The binder covered a surface formed mainly by two helical stretches and a neighbouring loop of the 2'-5' RNA ligase from Cellulomonas hominis. This surface had a hydrophobic centre and charged side chains around its rim.

Target sequence, possibly a single domain of the enzyme: MAHTVLQLPVFDLEPFVRARLRAENPRLREPEGDTWCAHVALLDPFVDEADAGPELFQALARECARWDPLVLRLAEIRRLPGGPICLAPEPSDRLVAMTEAFAAAFPGHPAHGGAGDRAVPHVPLGHDVPDADLDLLRGWLPQTALVEDVHLVSWSQTEVRTIASFPLRGVAHP

Starting minibinder, 71 residues: GLKFDIKKEEDIPPLAAYVKQQLDEGVSPEEAVEFLKKQYEEVEDEKIRDFIQSFINFLEELAKYLKRRGR

A model of the two together, with the target as the first chain:
């Protein structure tokens, strides 16, 4: 079953995340073009793809334009409740504020699958991440990631595909 | 050429950091993979072998990533 996610791409982790996704999802086709699997979710799930039309895209572009590009520091590995492993990006307060703003602008679409009033920003790495992969990651961190876009992405068992991209422009409305 | 002596589990994080530094200085992911494959053949410790295999898998994805960026 496919669903969409509104997400911040974290390009610098893409090789690690793709290696993990392929290991855990052998039926997943190689993502094409401008698709980035490493991410921080803003709204997940978001709209049905059939409802992603020009008015939604214009609203997303307007909201995204209000935010500066982000510089994220990726250094801390965490285990979430229930067992998943993730990275904790910094600064967290800015990501929380952004998630809350998007949730308010697009009501009915929770951050992180409706896990409460306040999303904990994170980069998913998987449930059963082997110690070898964690050791690799520990030697590879810290990383600094520049995020200049928000992506609307379709996720299924066989495909990850970018539907649209929306620049972060930092345009304040007078 | 890449040179790193990996004998103990405590060498794993320094190996990762060493290869990262070599890539930053212009070593190709393919050259790093060949180095790690040779290390894999010489190492008997299962944890070190698992780490090397994970690193090879990562570097293969890194090669794809760099190609997508027009490298």
């Amino acid at each position: 079953m496919a669903h969409t996610v509104l997400q911040l791409p974290v390009f610098d982790l893409e090789p690690f995340v793709r290696a993990r996704l392929r290991a855990e999802n052998p039926r997943l086709r190689e993502p094409e073009g401008d698709t980035w699997c490493a991410h921080v979710a803003l709204l997940d799930p978001f709209v049905d793809e059939a409802d992603a039309g020009p008015e939604l895209f214009q609203a997303l572009a307007r909201e995204c334009a209000r935010w500066d590009p982000l510089v994220l520091r990726l250094a801390e590995i965490r285990r979430l409740p229930g067992g998943p492993i993730c990275l904790a990006p910094e600064p967290s307060d800015r990501l929380v504020a952004m998630t809350e703003a998007f949730a308010a602008a697009f009501p009915g679409h929770p951050a992180h699958g409706g896990a409460g009033d306040r999303a904990v920003p994170h980069v998913p790495l998987g449930h059963d991440v082997p110690d070898a992969d964690l050791d690799l990651l520990r030697g590879w961190l810290p990383q600094t990631a520049l995020v200049e876009d928000v992506h609307l992405v379709s996720w299924s068992q066989t495909e990850v595909r970018t539907i649209a991209s929306f620049p972060l422009r930092g345009v304040a409305h007078p | 050429g890449l040179k790193f002596d990996i004998k103990k589990e405590e060498d794993i994080p320094p190996l990762a950091a060493y290869v990262k530094q070599q890539l930053d200085e212009g070593v190709s992911p393919e050259e790093a993979v060949e180095f790690l494959k040779k290390q894999y053949e010489e190492v008997e410790d299962e944890k070190i072998r698992d780490f090397i295999q994970s690193f090879i898998n990562f570097l293969e994805e890194l090669a794809k990533y760099l190609k997508r960026r027009g490298r």

Target residues P15, F16, L136 and W140 made up the centre, with A132, D133 and D135 on one side and R18, R22, E30 and W36 on the other. The binder laid helix 3 across this patch, while helix 1 met target D135, G139 and W140.

All structures and effects on binding described here came from computation, not experiment. Each mutant was compared with the parent sequence, meaning the best design up to that point.

## Mutant 1

D50→F and L62→I, both in helix 3, were together predicted to be deleterious. F50 rested against target A132, which the aspartate had only grazed, and I62 reached target W140 while keeping the contact with P15. Binder A17 also met target G139, but hydrogen bonds were lost from binder K20 to the W140 backbone and from binder S54 to target D133. The extra packing apparently did not compensate, and the parent sequence was kept.

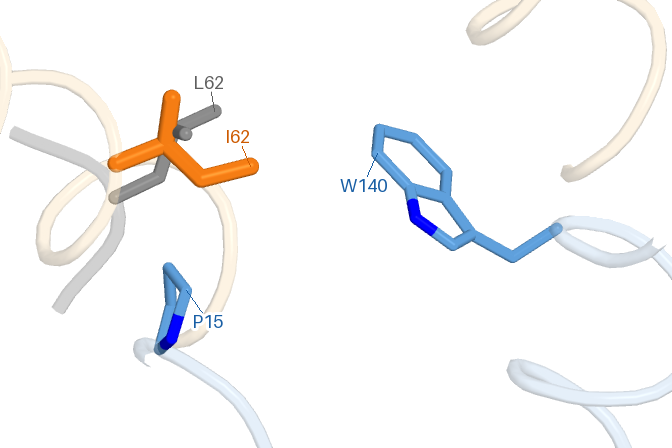
L62→I is shown with the old side chain in gray, the new one in orange, and target P15 and W140 in blue. Throughout, dashed lines are the polar contacts of just the one model drawn; only those that persist from model to model count as bonds in the text.

## Mutant 2

Y65→F, near the end of helix 3, was predicted to be neutral. Either ring lay against target E14, P15 and W36, suggesting that the hydroxyl contributed little. Binder K20 lost its hydrogen bond to the target backbone without evident cost. The change was not adopted.

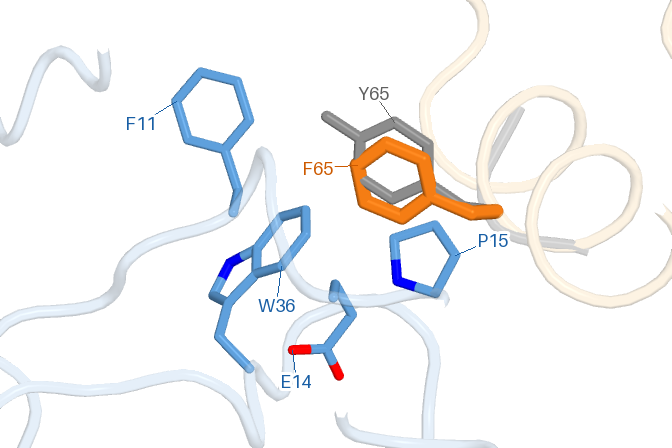
Y65→F is shown beside target F11, E14, P15 and W36.

## Mutant 3

Pairing F51→W with K64→R in helix 3 gave a design inferior by the score. The tryptophan kept target L136 but traded D135 for packing and a backbone hydrogen bond at A132. K64 had formed a salt bridge with target E30, whereas R64 found no lasting partner. Binder K20 and S54 also lost their hydrogen bonds, so the cost could have arisen in several places.

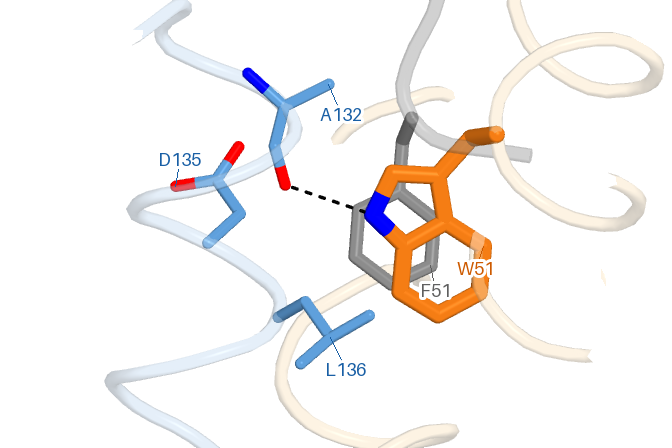
F51→W is shown with target A132, D135 and L136.

## Mutant 4

F58→V, in the middle of helix 3, together with Y65→F was predicted to improve binding. The valine retained target P15, F16 and L136 but no longer reached W140, and F65 kept target E14 and W36 while leaving P15. Binder K20 lost its backbone hydrogen bond again.

Since Y65→F alone had been neutral, F58→V was the likelier source of the gain. A smaller side chain may have let the helix sit more comfortably over the hydrophobic centre. Both changes entered the parent sequence.

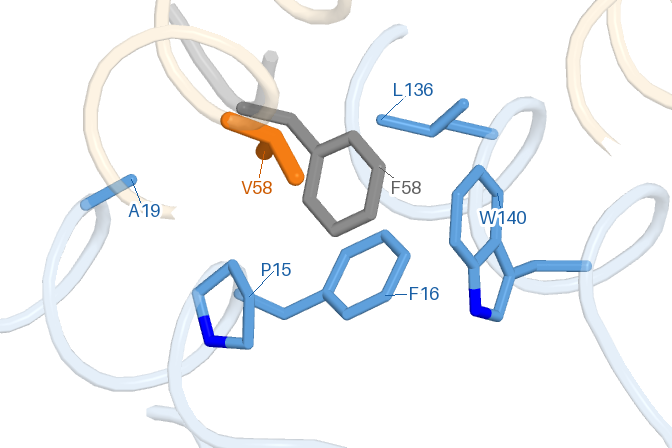
F58→V is shown among target P15, F16, A19, L136 and W140.

## Mutant 5

E61→D, in helix 3, was predicted to impair binding severely. The glutamate had stretched along target P15, R18 and A19 to form a salt bridge with R22, despite the nearby negative charge of E30. With aspartate, the binder could not be placed reliably on the target. The charge was the same and the chain only one methylene shorter, so reach probably mattered.

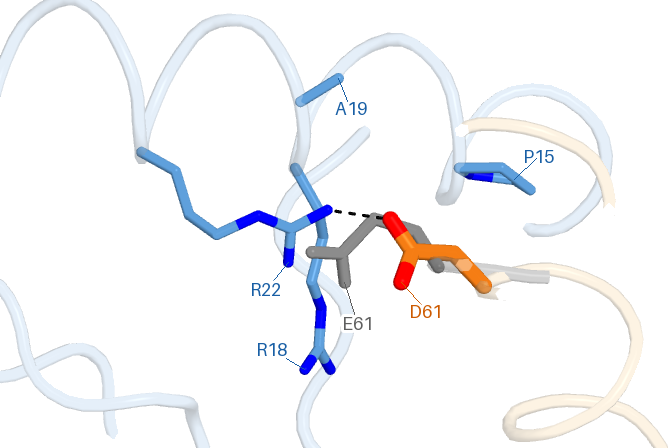
E61→D is shown beside target P15, R18, A19 and R22.

## Mutant 6

The helix 3 changes D50→W, E61→Q and R68→N were jointly predicted to be strongly deleterious. In the parent sequence, D50 had skimmed target A132, while E61 and R68 formed salt bridges with target R22 and E30, respectively. The mutant yielded no dependable complex. Neutral amides cannot form those salt bridges, which offered a plausible cause, although the bulky tryptophan could also have contributed.

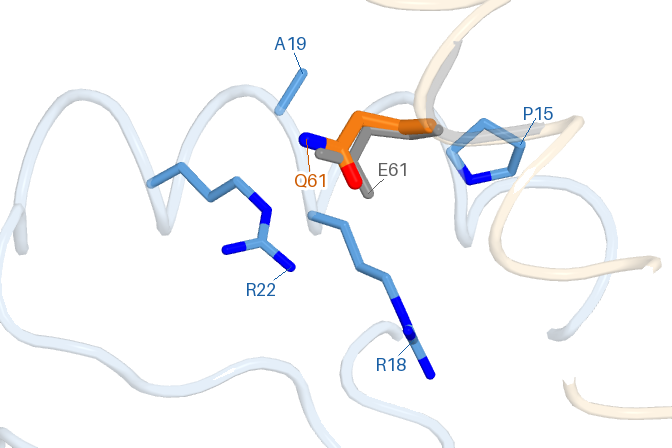
E61→Q is shown near target P15, R18, A19 and R22, with the mutant overlaid on the earlier design's pose.

## Mutant 7

With L2→F, S54→A and F65→Y, the score was essentially unchanged. Binder position 2, in a loop, had no persistent contact in either form. A54, in helix 3, stayed against target A132 and replaced the serine's hydrogen bond to D133 with packing. Y65 kept target W36 but left E14. These exchanges seemed tolerable, and the parent sequence stood.

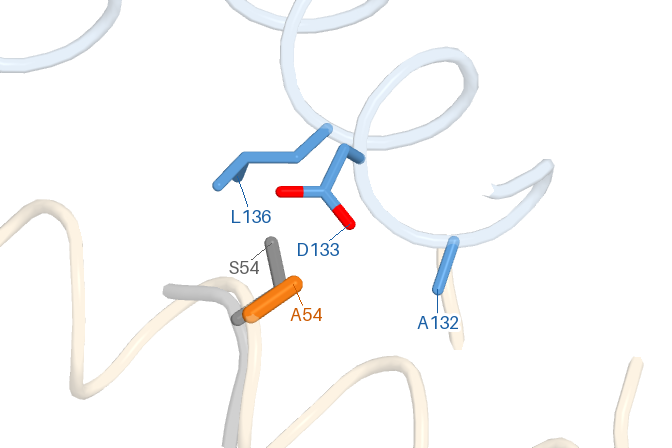
S54→A is shown with target A132, D133 and L136.

## Mutant 8

A mutant carrying L23→F, D50→I and E61→Q was far inferior by the score. L23, in helix 1, had leaned on target W140, D50 had hardly reached target A132, and E61 had paired with target R22. The new arrangement was too uncertain for contacts to be read. Replacement of E61 was the feature shared with mutants 5 and 6, though its effect was not isolated here.

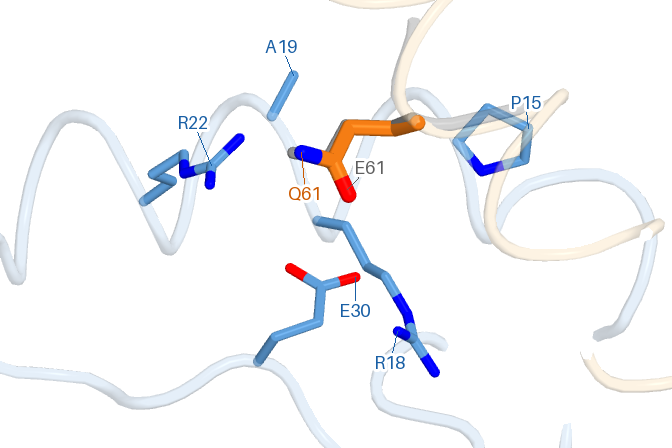
E61→Q is shown among target P15, R18, A19, R22 and E30.

## Mutant 9

I12→M, E41→A and S54→A, one in each helix, were predicted to be beneficial as a set. The longer methionine settled against target D135, which isoleucine had only brushed. Binder position 41 remained without a regular target partner, and A54 again lay against target A132 and D133. Better reach at position 12 and alanine's preference for helices were both possible explanations, but no single change could be credited. All three were carried forward.

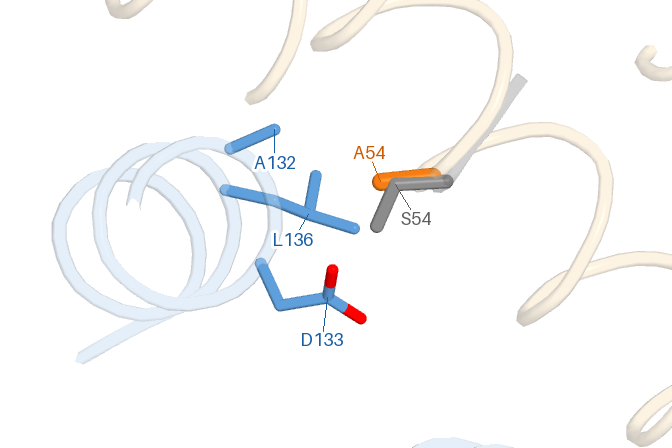
S54→A is shown next to target A132, D133 and L136.

## Mutant 10

R68→Y, at the end of helix 3, made no appreciable difference to predicted binding. The arginine had lain against target E30 and donated a hydrogen bond to the P31 backbone. The tyrosine instead touched G33 in the same target loop, suggesting that this edge could accommodate different chemistry. R68 was retained.

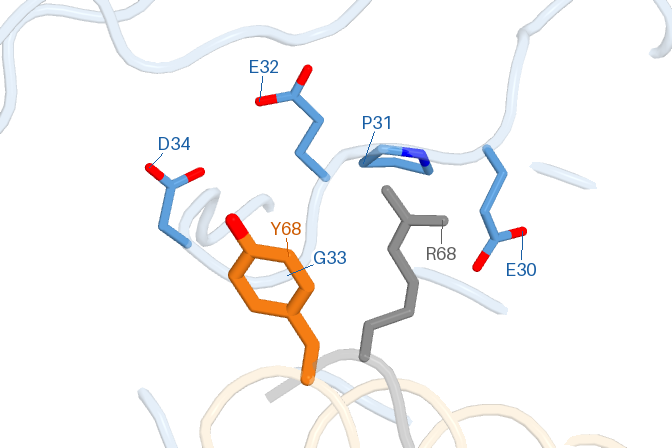
R68→Y is shown alongside target E30, P31, E32, G33 and D34.

## Mutant 11

Combining F51→W and L62→R was predicted to impair binding greatly. F51 had covered target D135 and L136, and L62 had rested on target P15. No trustworthy binding mode emerged for the mutant. A charged arginine probably suited the hydrophobic centre poorly, but the tryptophan had also appeared in the inferior mutant 3, so either change could have contributed.

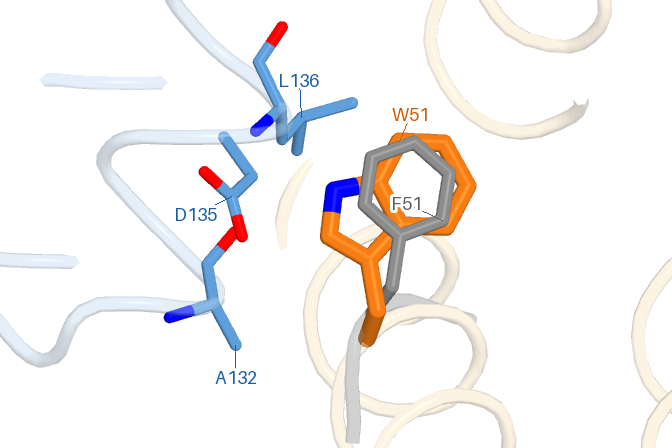
F51→W is shown near target A132, D135 and L136, with the mutant superimposed on the earlier design's pose.

## Mutant 12

F51→R with L59→Y, both in helix 3, proved markedly inferior by the score. R51 gained a salt bridge with target D135 and touched A132, but gave up L136. Y59 kept the leucine's contact with target W140 and added a hydrogen bond to it. Meanwhile, binder M12, A54 and F55 lost their packing against target D135, D133 and W140, respectively. The new polar interactions appeared to be a poor exchange for that close fit.

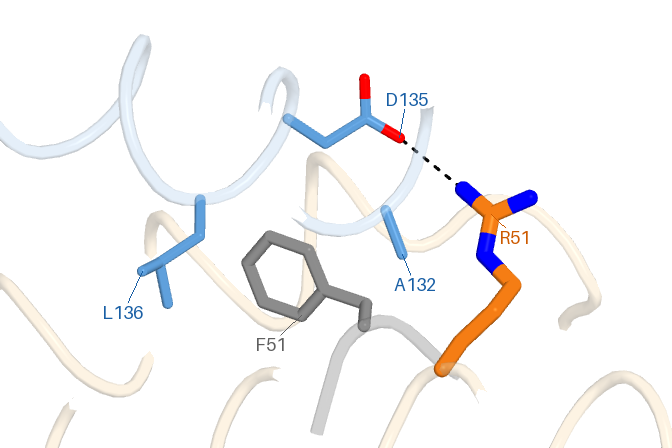
F51→R is shown beside target A132, D135 and L136.

## Mutant 13

D24→A, in helix 1, was predicted to be strongly beneficial. Neither side chain made sustained contact with the target. However, binder K20, one helical turn away, gained hydrogen bonds to target Q143 and the backbone of P142. The aspartate may have attracted the lysine within the binder, so that removing it freed K20 to reach the target. Alanine may also have steadied the helix. This mutant became the parent sequence.

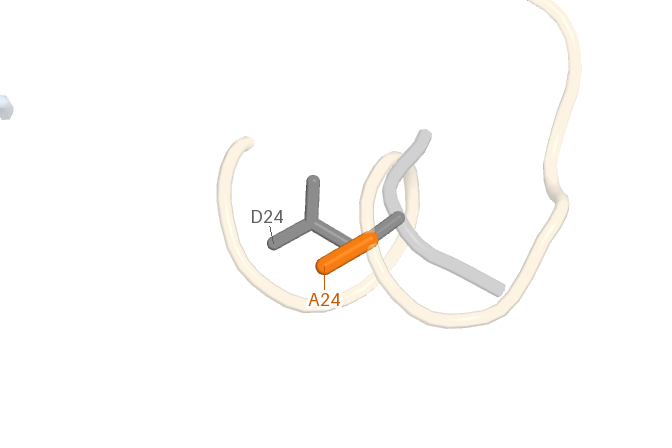
D24→A is shown with no target residue near enough to be drawn.

## Mutant 14

F51→I and K64→R together were predicted to be highly deleterious. I51 touched only target A132, losing the ring's contacts with D135 and L136. R64, like the lysine before it, sat near the positive charge of target R22. Binder K20 lost its hydrogen bond to target Q143, and binder A54 parted from A132. Hydrophobicity alone seemed insufficient at position 51, although a contribution from K64→R could not be excluded.

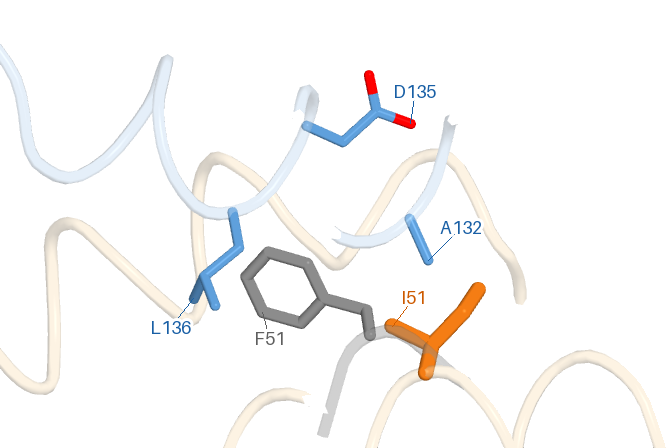
F51→I is shown with target A132, D135 and L136.

## Mutant 15

The reversion F65→Y was roughly level with the parent sequence by the score. The tyrosine held on to target W36 but not E14, and binder R68 lost a salt bridge with target E30. As in mutant 2, either aromatic ring seemed adequate, and F65 stayed.

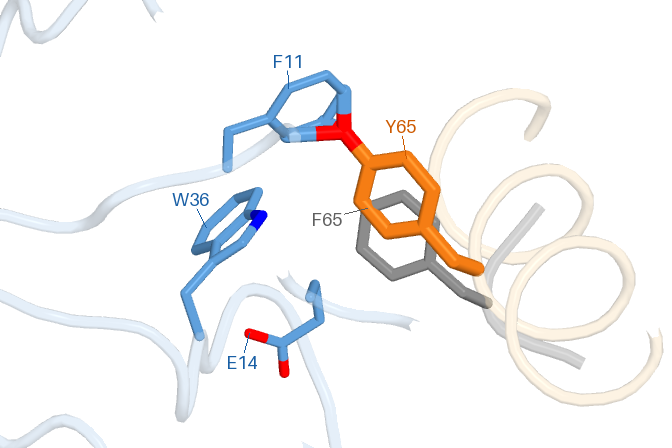
F65→Y is shown near target F11, E14 and W36.

## Mutant 16

Changing helix 3 by F55→Y, E61→S and L62→V was predicted to impair binding sharply. F55 had spanned target L136 and W140, E61 had reached target R22, and L62 had covered target P15. The mutant's position on the target was left unresolved. Serine lacks the glutamate's length and charge, but the added hydroxyl at position 55 and the shorter side chain at 62 might also have been costly.

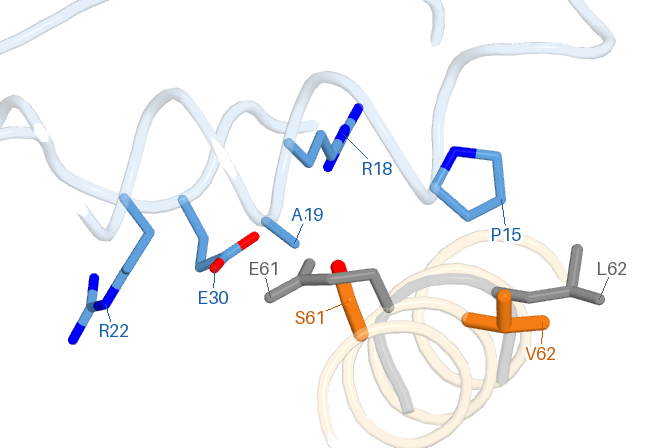
E61→S and L62→V are shown with target P15, R18, A19, R22 and E30.

## Mutant 17

On its own, F55→L was far inferior by the score. The leucine still met target L136 but fell short of W140. Binder L23 also lost W140, and binder V58 lost L136. The phenyl ring therefore seemed both to bridge these target residues and to support the packing of its neighbours.

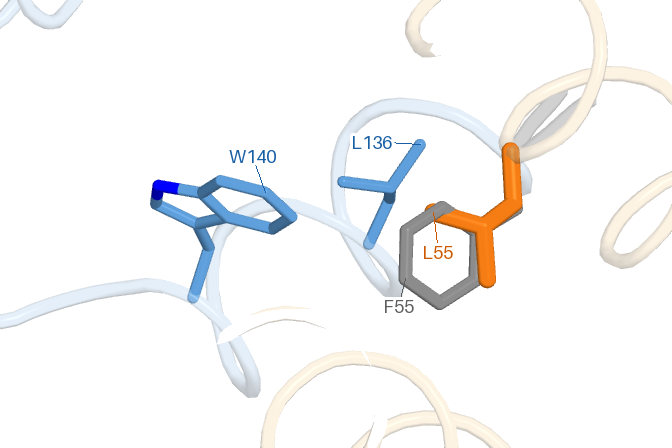
F55→L is shown against target L136 and W140.

## The final design

Mutant 13 was the best overall, far superior to the start by the score and with a confidently predicted interface. It carried I12→M, D24→A, E41→A, S54→A, F58→V and Y65→F.

Final sequence: GLKFDIKKEEDMPPLAAYVKQQLAEGVSPEEAVEFLKKQYAEVEDEKIRDFIQAFINVLEELAKFLKRRGR

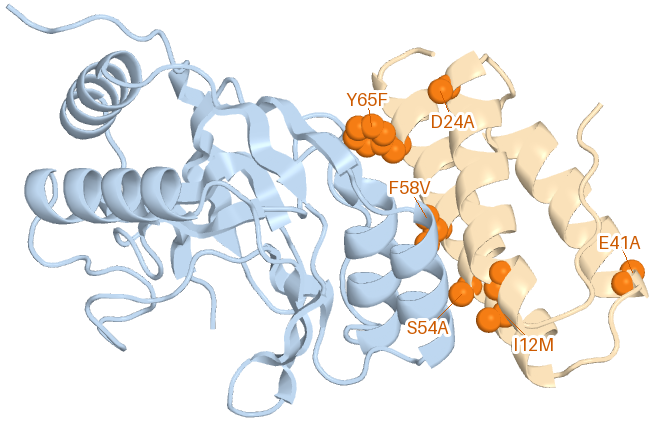
The whole final complex is shown with the target in pale blue, the binder in pale orange, and side chains that differ from the start as orange spheres.

## What the predictions favored

The predictions favored a hydrophobic face on helix 3, sized to fit each position: F55 across target L136 and W140, a compact V58 over P15, F16 and L136, and L62 on P15. Beside this face, binder position 61 appeared to need a full-length glutamate reaching target R22. Phenylalanine was also preferred at binder position 51, although its replacements always came with other changes.

On helix 1, the favored arrangement placed M12, A16 and L23 against target D135, G139 and W140, respectively. Binder K20 reached target P142 and Q143 once position 24 was alanine. The edges were more permissive, accepting serine or alanine at binder position 54, phenylalanine or tyrosine at 65, and arginine or tyrosine at 68.

The clearest things to avoid were shortening binder E61, removing the ring of F55, and leaving an aspartate one turn from K20. Combined changes also argued, less directly, against neutralizing E61 or placing arginine at binder positions 51 and 62.